Researcher: The target is a dinitrogenase iron-molybdenum cofactor biosynthesis domain-containing protein from Heliobacteriaceae: MSILAIPVEGAQVCDHFGHSKSFAFIRLEDGKIVNQEILPTPTMQNRHEEFPLWFSSKQVDAVIVVRIGGGVYKTLKQKGMEIFKTSPASLEEAVQRFVQNTLDKVQEDELVSCGHKHH

The starting binder is a nanobody: DVQLQASGGGSVQAGGSLRLSCVASQNVLSDFNMGWYRQVPGSQRERVALINDEVIVYAGSVEGRFTISRDNAKNSIYLQMNNLKPEDSAVYYCRAFYYRSYWGQGTQVTVSS

This is the structural model for those sequences.
């Protein structure tokens, strides 16, 4: 049993985590979707603090993204969530790639476009 | 596949202590999110504590009373539970998570008033 959070736009994974207006919350059991809930992204004053709180309230284990900012990546990791990277895909395709273990984890050093490296 | 064996549950009076242990079949602790979860009848299984190479995270209701630790040489994680309260009564499960979840058998913790 695992719970995924995925930024979505229509039936597609949104290109950038921080710009997504909706998130899909997917409950998996034995590699199958047993629940799916799509919710609008709440208005947030501090996204780095509020995304981890929102996802924790949903008991999220992993996040699937195309792109994600380093700040929110770090705060999600600090709450014990794993972050996986997909090429552009539909929501259904991204979930199947995750279930089949074909997605790589995002590493912090991949996100340091401004010169910061892994601590 | 990772196999997990949890132990250490039991009955104690309020204010007492218990230590849960979970041993993994392989040396995989550094690659996985390891955790303790608990469930009371009629509720969802909830995370109590998590440990990986970067962080330790606790549920607010147990912070300051419970301590998760790991011993990579023994492929084991532990949950030291101090100052136990009746609301801590539940079935406790250990978990290893990467892309799949591996769960141990539940161990019952019962705390009497």
């Amino acid at each position: 049993m695992s719970i995924l959070a995925i930024p979505v736009e229509g039936a597609q994974v949104c290109d950038h985590f921080g710009h997504s207006k909706s998130f899909a919350f997917i409950r998996l059991e034995d590699g199958k979707i047993v629940n799916q809930e799509i919710l609008p992204t709440p208005t947030m004053q501090n996204r780095h603090e509020e995304f981890p709180l929102w996802f924790s309230s949903k008991q999220v284990d992993a996040v699937i993204v195309v792109r994600i900012g380093g700040g929110v990546y770090k705060t999600l990791k600090q709450k014990g969530m794993e972050i996986f990277k997909t090429s552009p895909a539909s929501l259904e395709e991204a979930v199947q790639r995750f279930v089949q273990n074909t997605l790589d984890k995002v590493q912090e050093d991949e996100l340091v476009s401004c010169g910061h490296k892994h601590h | 596949d990772v196999q997990l064996q949890a132990s250490g549950g039991g009955s104690v009076q309020a204010g007492g202590s218990l230590r849960l242990s979970c041993v993994a079949s392989q040396n995989v602790l550094s690659d996985f999110n390891m955790g303790w979860y608990r469930q009371v009848p009629g509720s969802q299984r909830e995370r109590v504590a998590l440990i990986n190479d970067e962080v330790i995270v606790y549920a607010g209701s147990v912070e300051g009373r419970f301590t998760i630790s790991r011993d990579n040489a023994k492929n084991s994680i532990y949950l030291q539970m101090n100052n136990l309260k009746p609301e801590d009564s539940a079935v406790y499960y250990c978990r290893a998570f990467y892309y799949r979840s591996y769960w141990g058998q539940g161990t019952q913790v019962t705390v009497s008033s």

Where do they meet?

Modeller: Numbering each chain sequentially, without an antibody scheme, the binder's CDR3 reaches the target's N-terminus, its acidic D61 and the region around its F98. CDR2 sits by the target helix bearing K77 and K79, and CDR1 reaches target G80 and E82. None of these binders has been made or tested; structures and binding effects alike are predictions.

Researcher: What would you anticipate from D31->Y + R95->L + F97->S in the binder?

Modeller: A large decline in predicted binding. In CDR1, D31 only grazes target K105. In CDR3, R95 forms a salt bridge with target D61 and a hydrogen bond to the target's M1 backbone, while F97 rests against target D61 and A62. The candidate cannot be placed reliably; losing the charge and the ring may both matter.

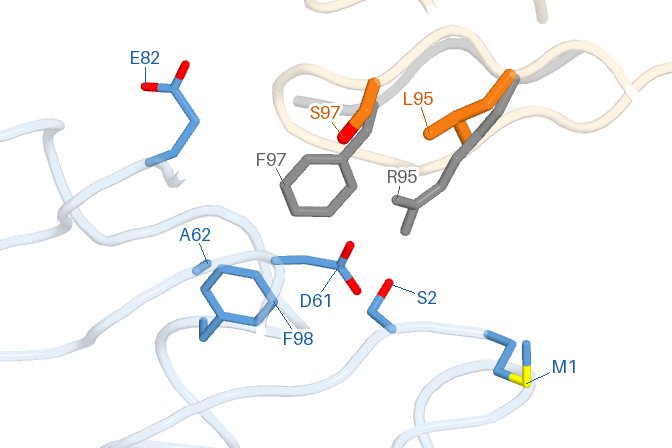
F97->S and R95->L are laid onto the earlier pose near target M1, D61 and A62, with old side chains gray, new ones orange and target residues blue. Each close-up shows one of several predicted models, with close polar atoms joined by dashes; a bond that most other predictions lack is treated as absent in the text.

Researcher: Which direction does binding move with N33->T + F97->W?

Modeller: Upward, by prediction, making this the working design. In CDR1, T33 gives up hydrogen bonds to target G80 and E82. The larger W97 keeps target D61 and A62, reaches E82 and hydrogen-bonds to S2. Tryptophan's broad ring and NH plausibly suit this polar patch, though neither mutation is isolated.

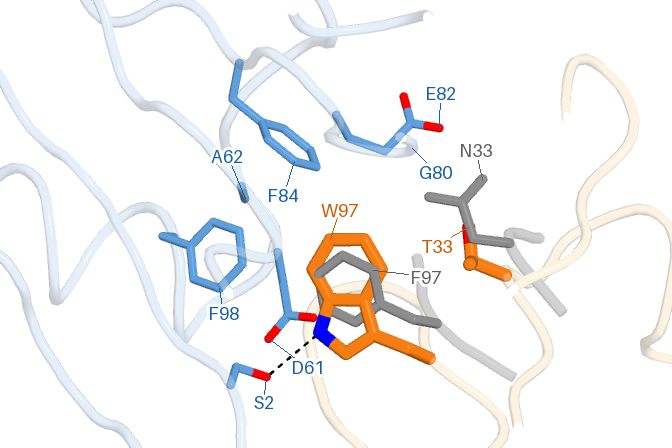
F97->W and N33->T are shown with target S2, D61, A62, G80 and E82.

Researcher: Does the binder attach better after V57->I + W97->L?

Modeller: No, it is predicted to attach far less well, with no dependable pose. V57 in CDR2 lies against target K79, and isoleucine adds bulk there. Leucine at 97 offers neither a flat ring nor a side-chain donor for target S2.

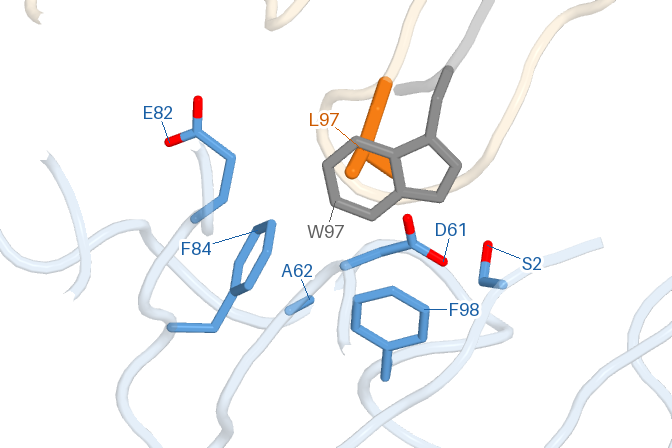
W97->L is shown with target S2, D61, A62 and E82.

Researcher: True or false: E54->F + Y99->S binds less well than the working design.

Modeller: True, far less well in the model. In CDR2, F54 still touches target K77 but forfeits the salt bridge. In CDR3, Y99 leans on target F98 and N101; serine contacts both, plus target F84, but offers less surface. Either loss could be responsible.

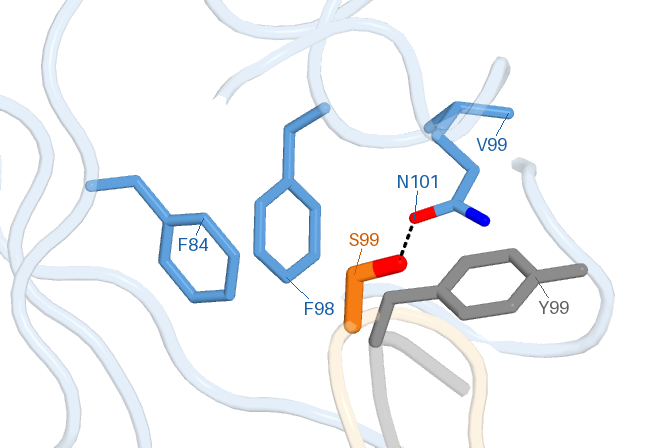
Y99->S appears beside target F84, F98 and N101.

Researcher: Where does W97->F + Y99->G land relative to the working design?

Modeller: Far below it in predicted binding. F97 retains the packing but loses the hydrogen bond to target S2, and G99 hardly reaches target F84 or F98. Glycine may also loosen the loop.

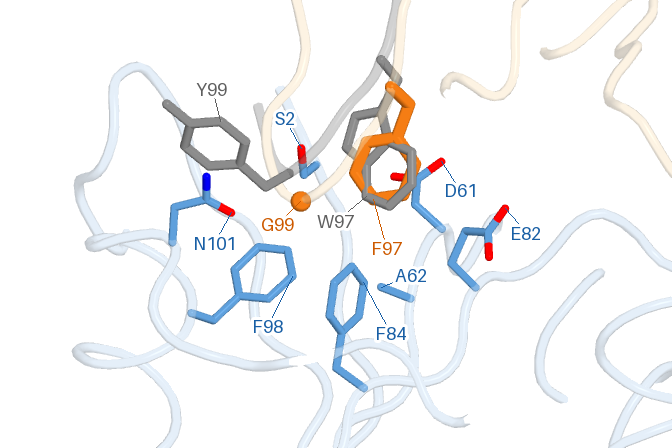
W97->F and Y99->G appear with target S2, D61, F84 and F98.

Researcher: What would you expect from R95->K + Y99->K?

Modeller: A steep predicted decline. K95 keeps the salt bridge to target D61 but loses the bond to target M1. K99 leaves target F98 for F84 and hydrogen-bonds to target N101. With gains as well as losses, the contacts don't explain so large a drop.

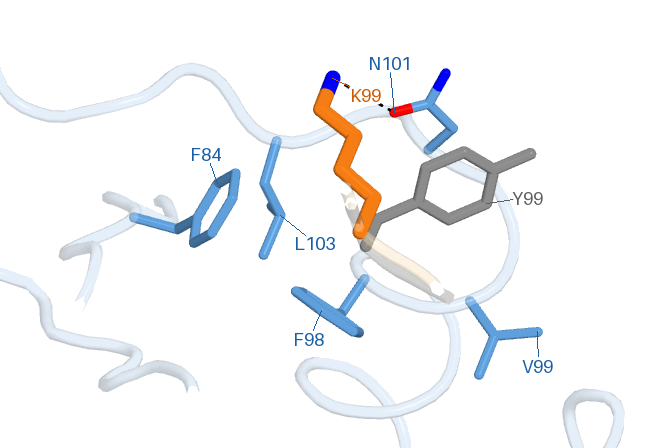
Y99->K is drawn with target F84, F98 and N101.

Researcher: Which way does binding go with V57->S + W97->H?

Modeller: Sharply downward in the prediction, with no trustworthy pose. Both side chains become smaller and more polar, which may weaken packing on target K79 and around target A62.

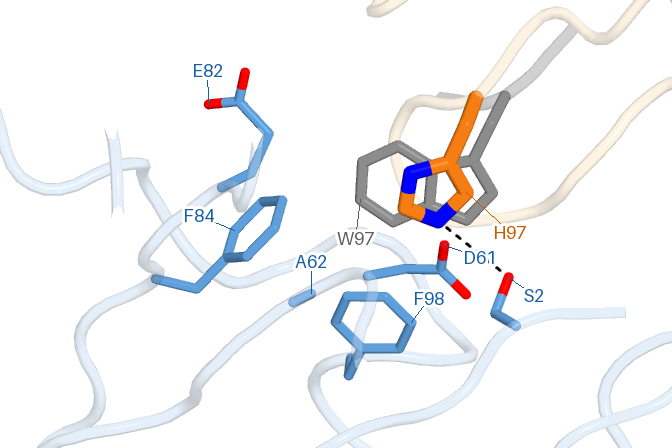
W97->H is drawn with target S2, D61, A62 and E82.

Researcher: Is attachment better with W97->G + Y98->N?

Modeller: No, it is computed to be much worse. G97 holds no steady contact, and N98 in CDR3 trades tyrosine's packing on target K105 for a faint touch on target F98. Removing both rings probably leaves too little contact surface.

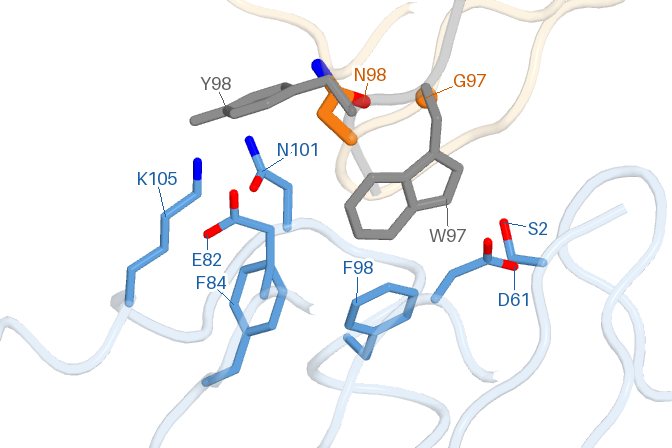
W97->G and Y98->N are shown near target S2, D61, F98 and K105.

Researcher: True or false: V57->R + Y99->S weakens binding.

Modeller: True, greatly, by prediction, and the pose is unresolved. Arginine might be repelled by target K79, while serine removes the ring that meets target F98.

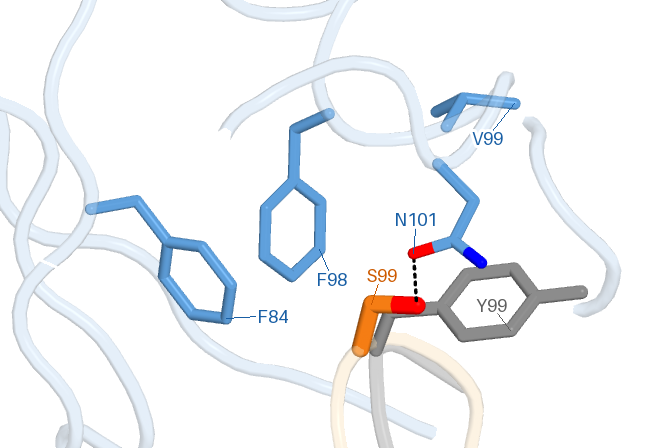
Y99->S is shown near target F84, F98 and N101.

Researcher: Where does V57->F + Y99->F stand against the working design?

Modeller: Far below it in modelled binding, without a reliable placement. F57 may be too bulky beside target K79, and F99 lacks tyrosine's hydroxyl. Their effects cannot be separated.

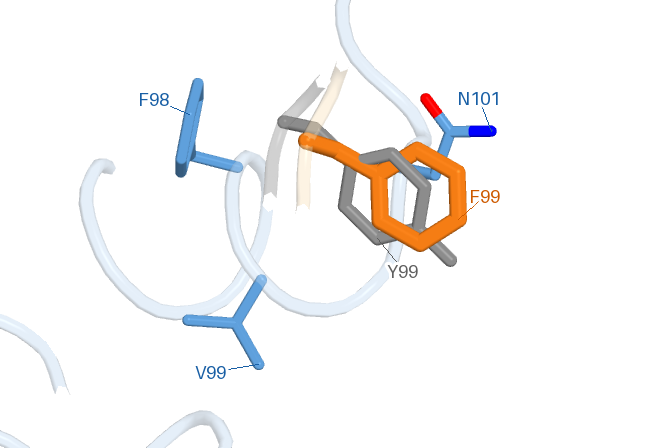
Y99->F appears with target F98, V99 and N101.

Researcher: What outcome do you anticipate for V28->I + D53->P + Y99->R?

Modeller: A predicted improvement, and all three mutations carry forward. Positions 28 in CDR1 and 53 in CDR2 have no lasting target contact before or after. R99 exchanges tyrosine's contacts for packing on target F84 and a hydrogen bond to the target's L103 backbone. Arginine's reach may help, but the other two could contribute by shaping their loops.

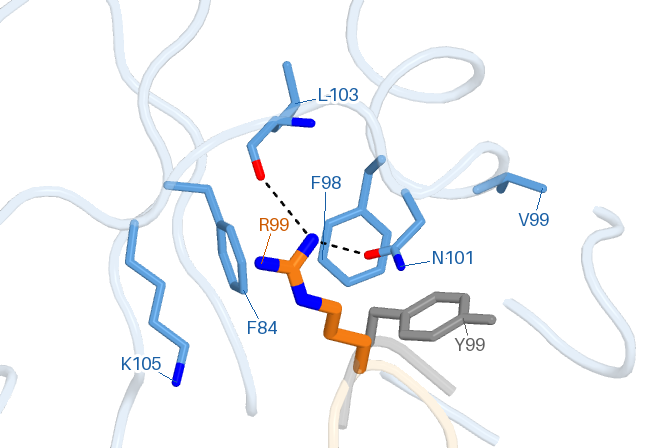
Y99->R appears with target F84, F98, N101 and L103.

Researcher: In which direction does V55->E + V57->W + W97->H move binding?

Modeller: Far downward, the model predicts, with no settled pose. The two CDR2 valines rest on target Q78 and K79, where added charge and bulk may fit poorly. Histidine also shrinks the ring facing target D61 and A62.

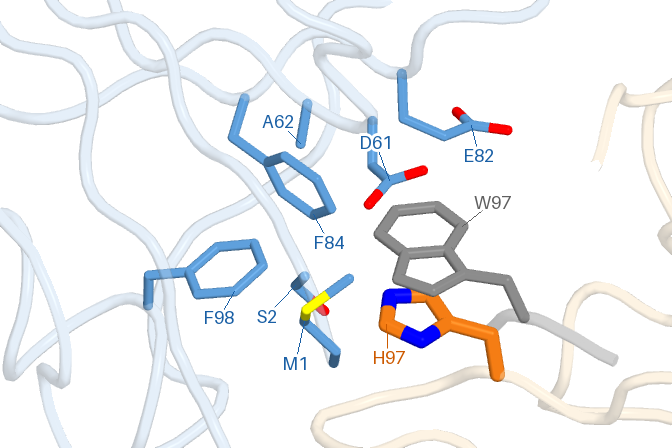
W97->H is shown among target S2, D61, A62 and E82.

Researcher: Does the binder hold on better after Y98->N + S101->Y?

Modeller: Yes, it is predicted to, and this becomes the working design. Position 98 only brushes target K105 either way. In CDR3, Y101 keeps serine's contacts with target M1 and adds a hydrogen bond to the target's D30 backbone, plausibly through its greater length. Framework R47 also gains a bond to the target's V60 backbone. The credit belongs to the pair.

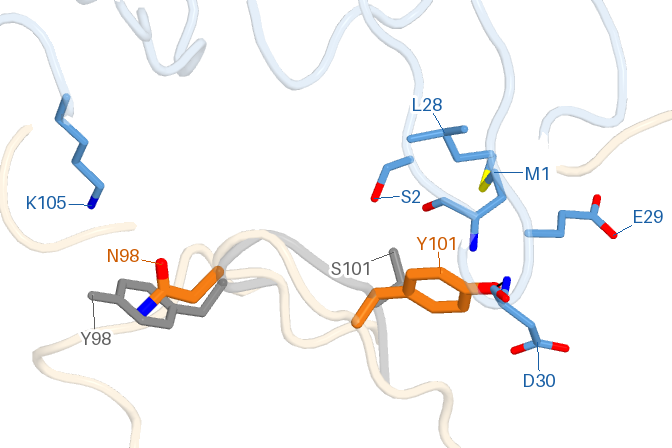
S101->Y and Y98->N are drawn with target M1, D30 and K105.

Researcher: True or false: E54->D + Y101->I no longer binds as well.

Modeller: True, the predicted loss is large. D54 keeps the charge but seems too short to bridge to target K77. I101 lies against target M1 and S2 without either of Y101's hydrogen bonds.

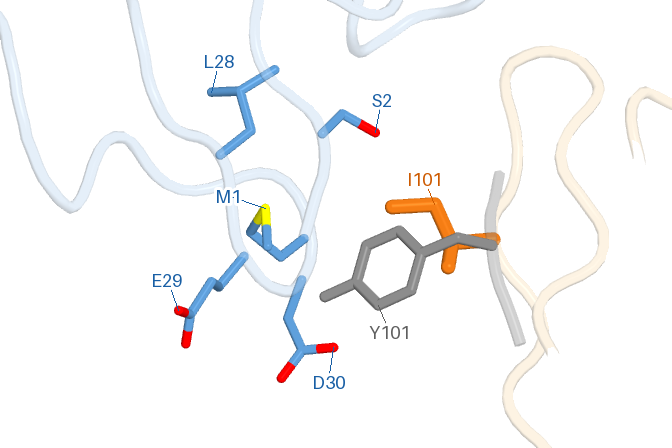
Y101->I is drawn with target M1, S2 and D30.

Researcher: Where does the L50->P + R99->Q candidate land?

Modeller: Far below the working design in predicted binding, with no credible pose. L50 in CDR2 only skims target K79 and G80, so proline may act by distorting the binder's backbone. Glutamine lacks arginine's charge and may fall short of its hydrogen-bond partners, now target N101 and L103.

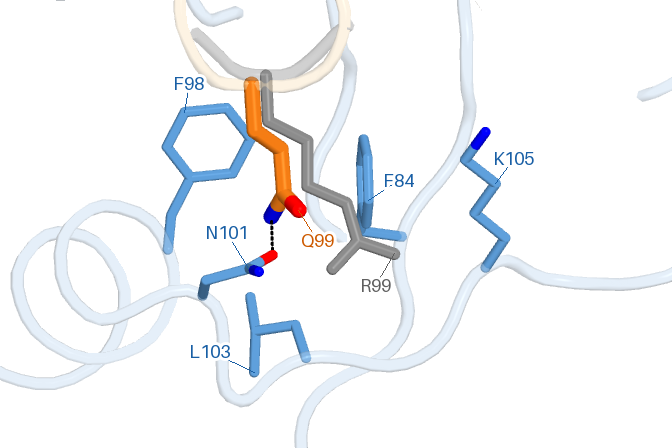
R99->Q appears beside target F84, N101 and L103.

Researcher: What should I expect from V55->T + N98->D + Y101->V?

Modeller: A decline in computed binding. T55 adds a hydrogen bond to the target's Q78 backbone, and D98 a salt bridge to target K105. V101, however, loses the bonds to target M1 and D30, and other binder contacts slip. The gains apparently don't compensate.

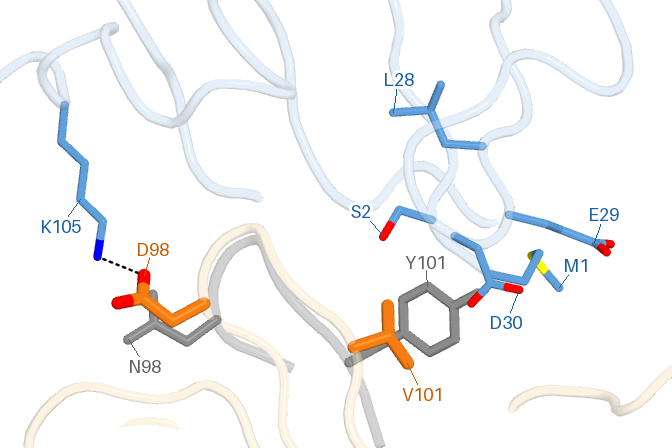
Y101->V and N98->D appear beside target M1, D30 and K105.

Researcher: Which way does V57->A + R95->K + Y101->T take binding?

Modeller: Steeply downward, by prediction. A57 and K95 keep their predecessors' contacts, while T101 swaps the bond to target D30 for one to target S2. Binder R47 loses a bond to target Q59. These modest shifts don't fully explain the drop.

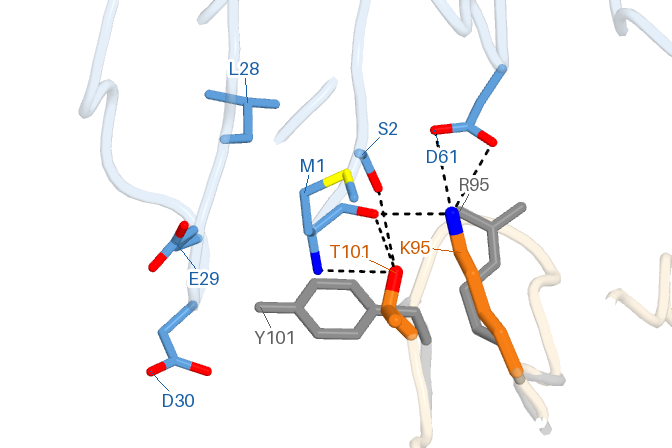
Y101->T and R95->K are shown with target M1, S2, D30 and D61.

Researcher: Does R99->Y + Y101->S make the binder attach better?

Modeller: No, it is expected to attach less well. Restoring these two starting residues returns position 99 from target F84 to F98 and removes the bonds to the target's L103 and D30 backbones. That suggests those bonds are useful, without showing which matters more.

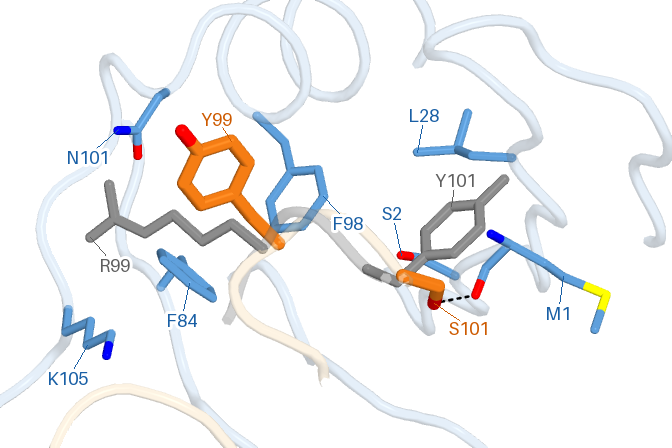
R99->Y and Y101->S are shown with target M1, F84, F98 and N101.

Researcher: True or false: L50->V + W97->Y binds less well than the working design.

Modeller: True, by a wide predicted margin. V50 loses leucine's faint contacts. Y97 touches target S2 and D61 but lacks the S2 hydrogen bond and the packing on target A62 and E82. Binder R47 also loses its salt bridge to target D61. An aromatic ring alone may not suffice.

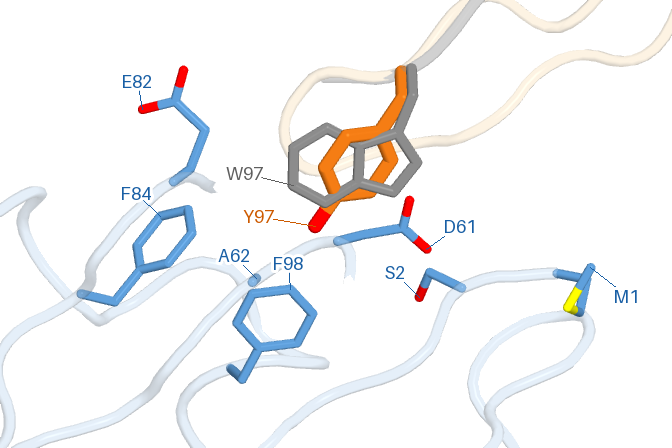
W97->Y is drawn with target S2, D61, A62 and E82.

Researcher: Which design is best overall?

Modeller: The one carrying V28->I + N33->T + D53->P + F97->W + Y98->N + Y99->R + S101->Y. Its interface is modelled confidently, and it is predicted to bind far better than the start: DVQLQASGGGSVQAGGSLRLSCVASQNILSDFTMGWYRQVPGSQRERVALINPEVIVYAGSVEGRFTISRDNAKNSIYLQMNNLKPEDSAVYYCRAWNRRYYWGQGTQVTVSS

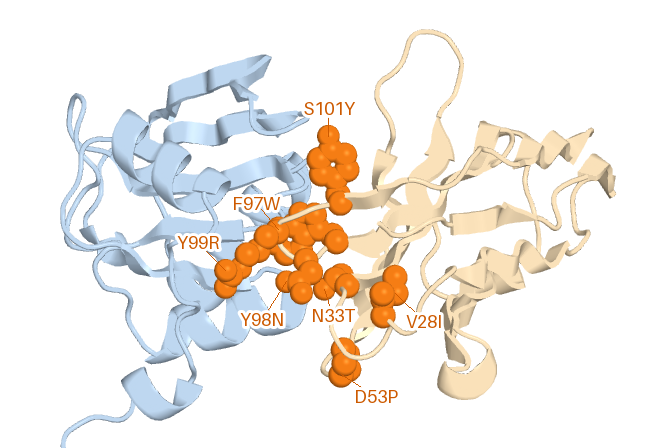
The whole final complex shows the target in pale blue and the binder in pale orange, with side chains that differ from the start as orange spheres.

Researcher: What does this target want from a binder?

Modeller: The predictions favor large CDR3 side chains that also make polar contacts. Binder R95 pairs with target D61, and W97 covers target D61, A62 and E82 while bonding to S2. Binder R99 lies on target F84 and reaches the L103 backbone, and Y101 links target M1 and D30.

Around that core, they favor a glutamate at binder position 54, long enough to reach target K77, and compact valines at 55 and 57 against target Q78 and K79. The binder's framework helps too, notably R47 at target Q59, V60 and D61.

They disfavor candidates that shrink W97 or Y101, replace R95 or V57, or put proline at 50, and keeping a charge with a shorter side chain is no safeguard. Because the mutations always come in groups, each single-position preference remains an inference.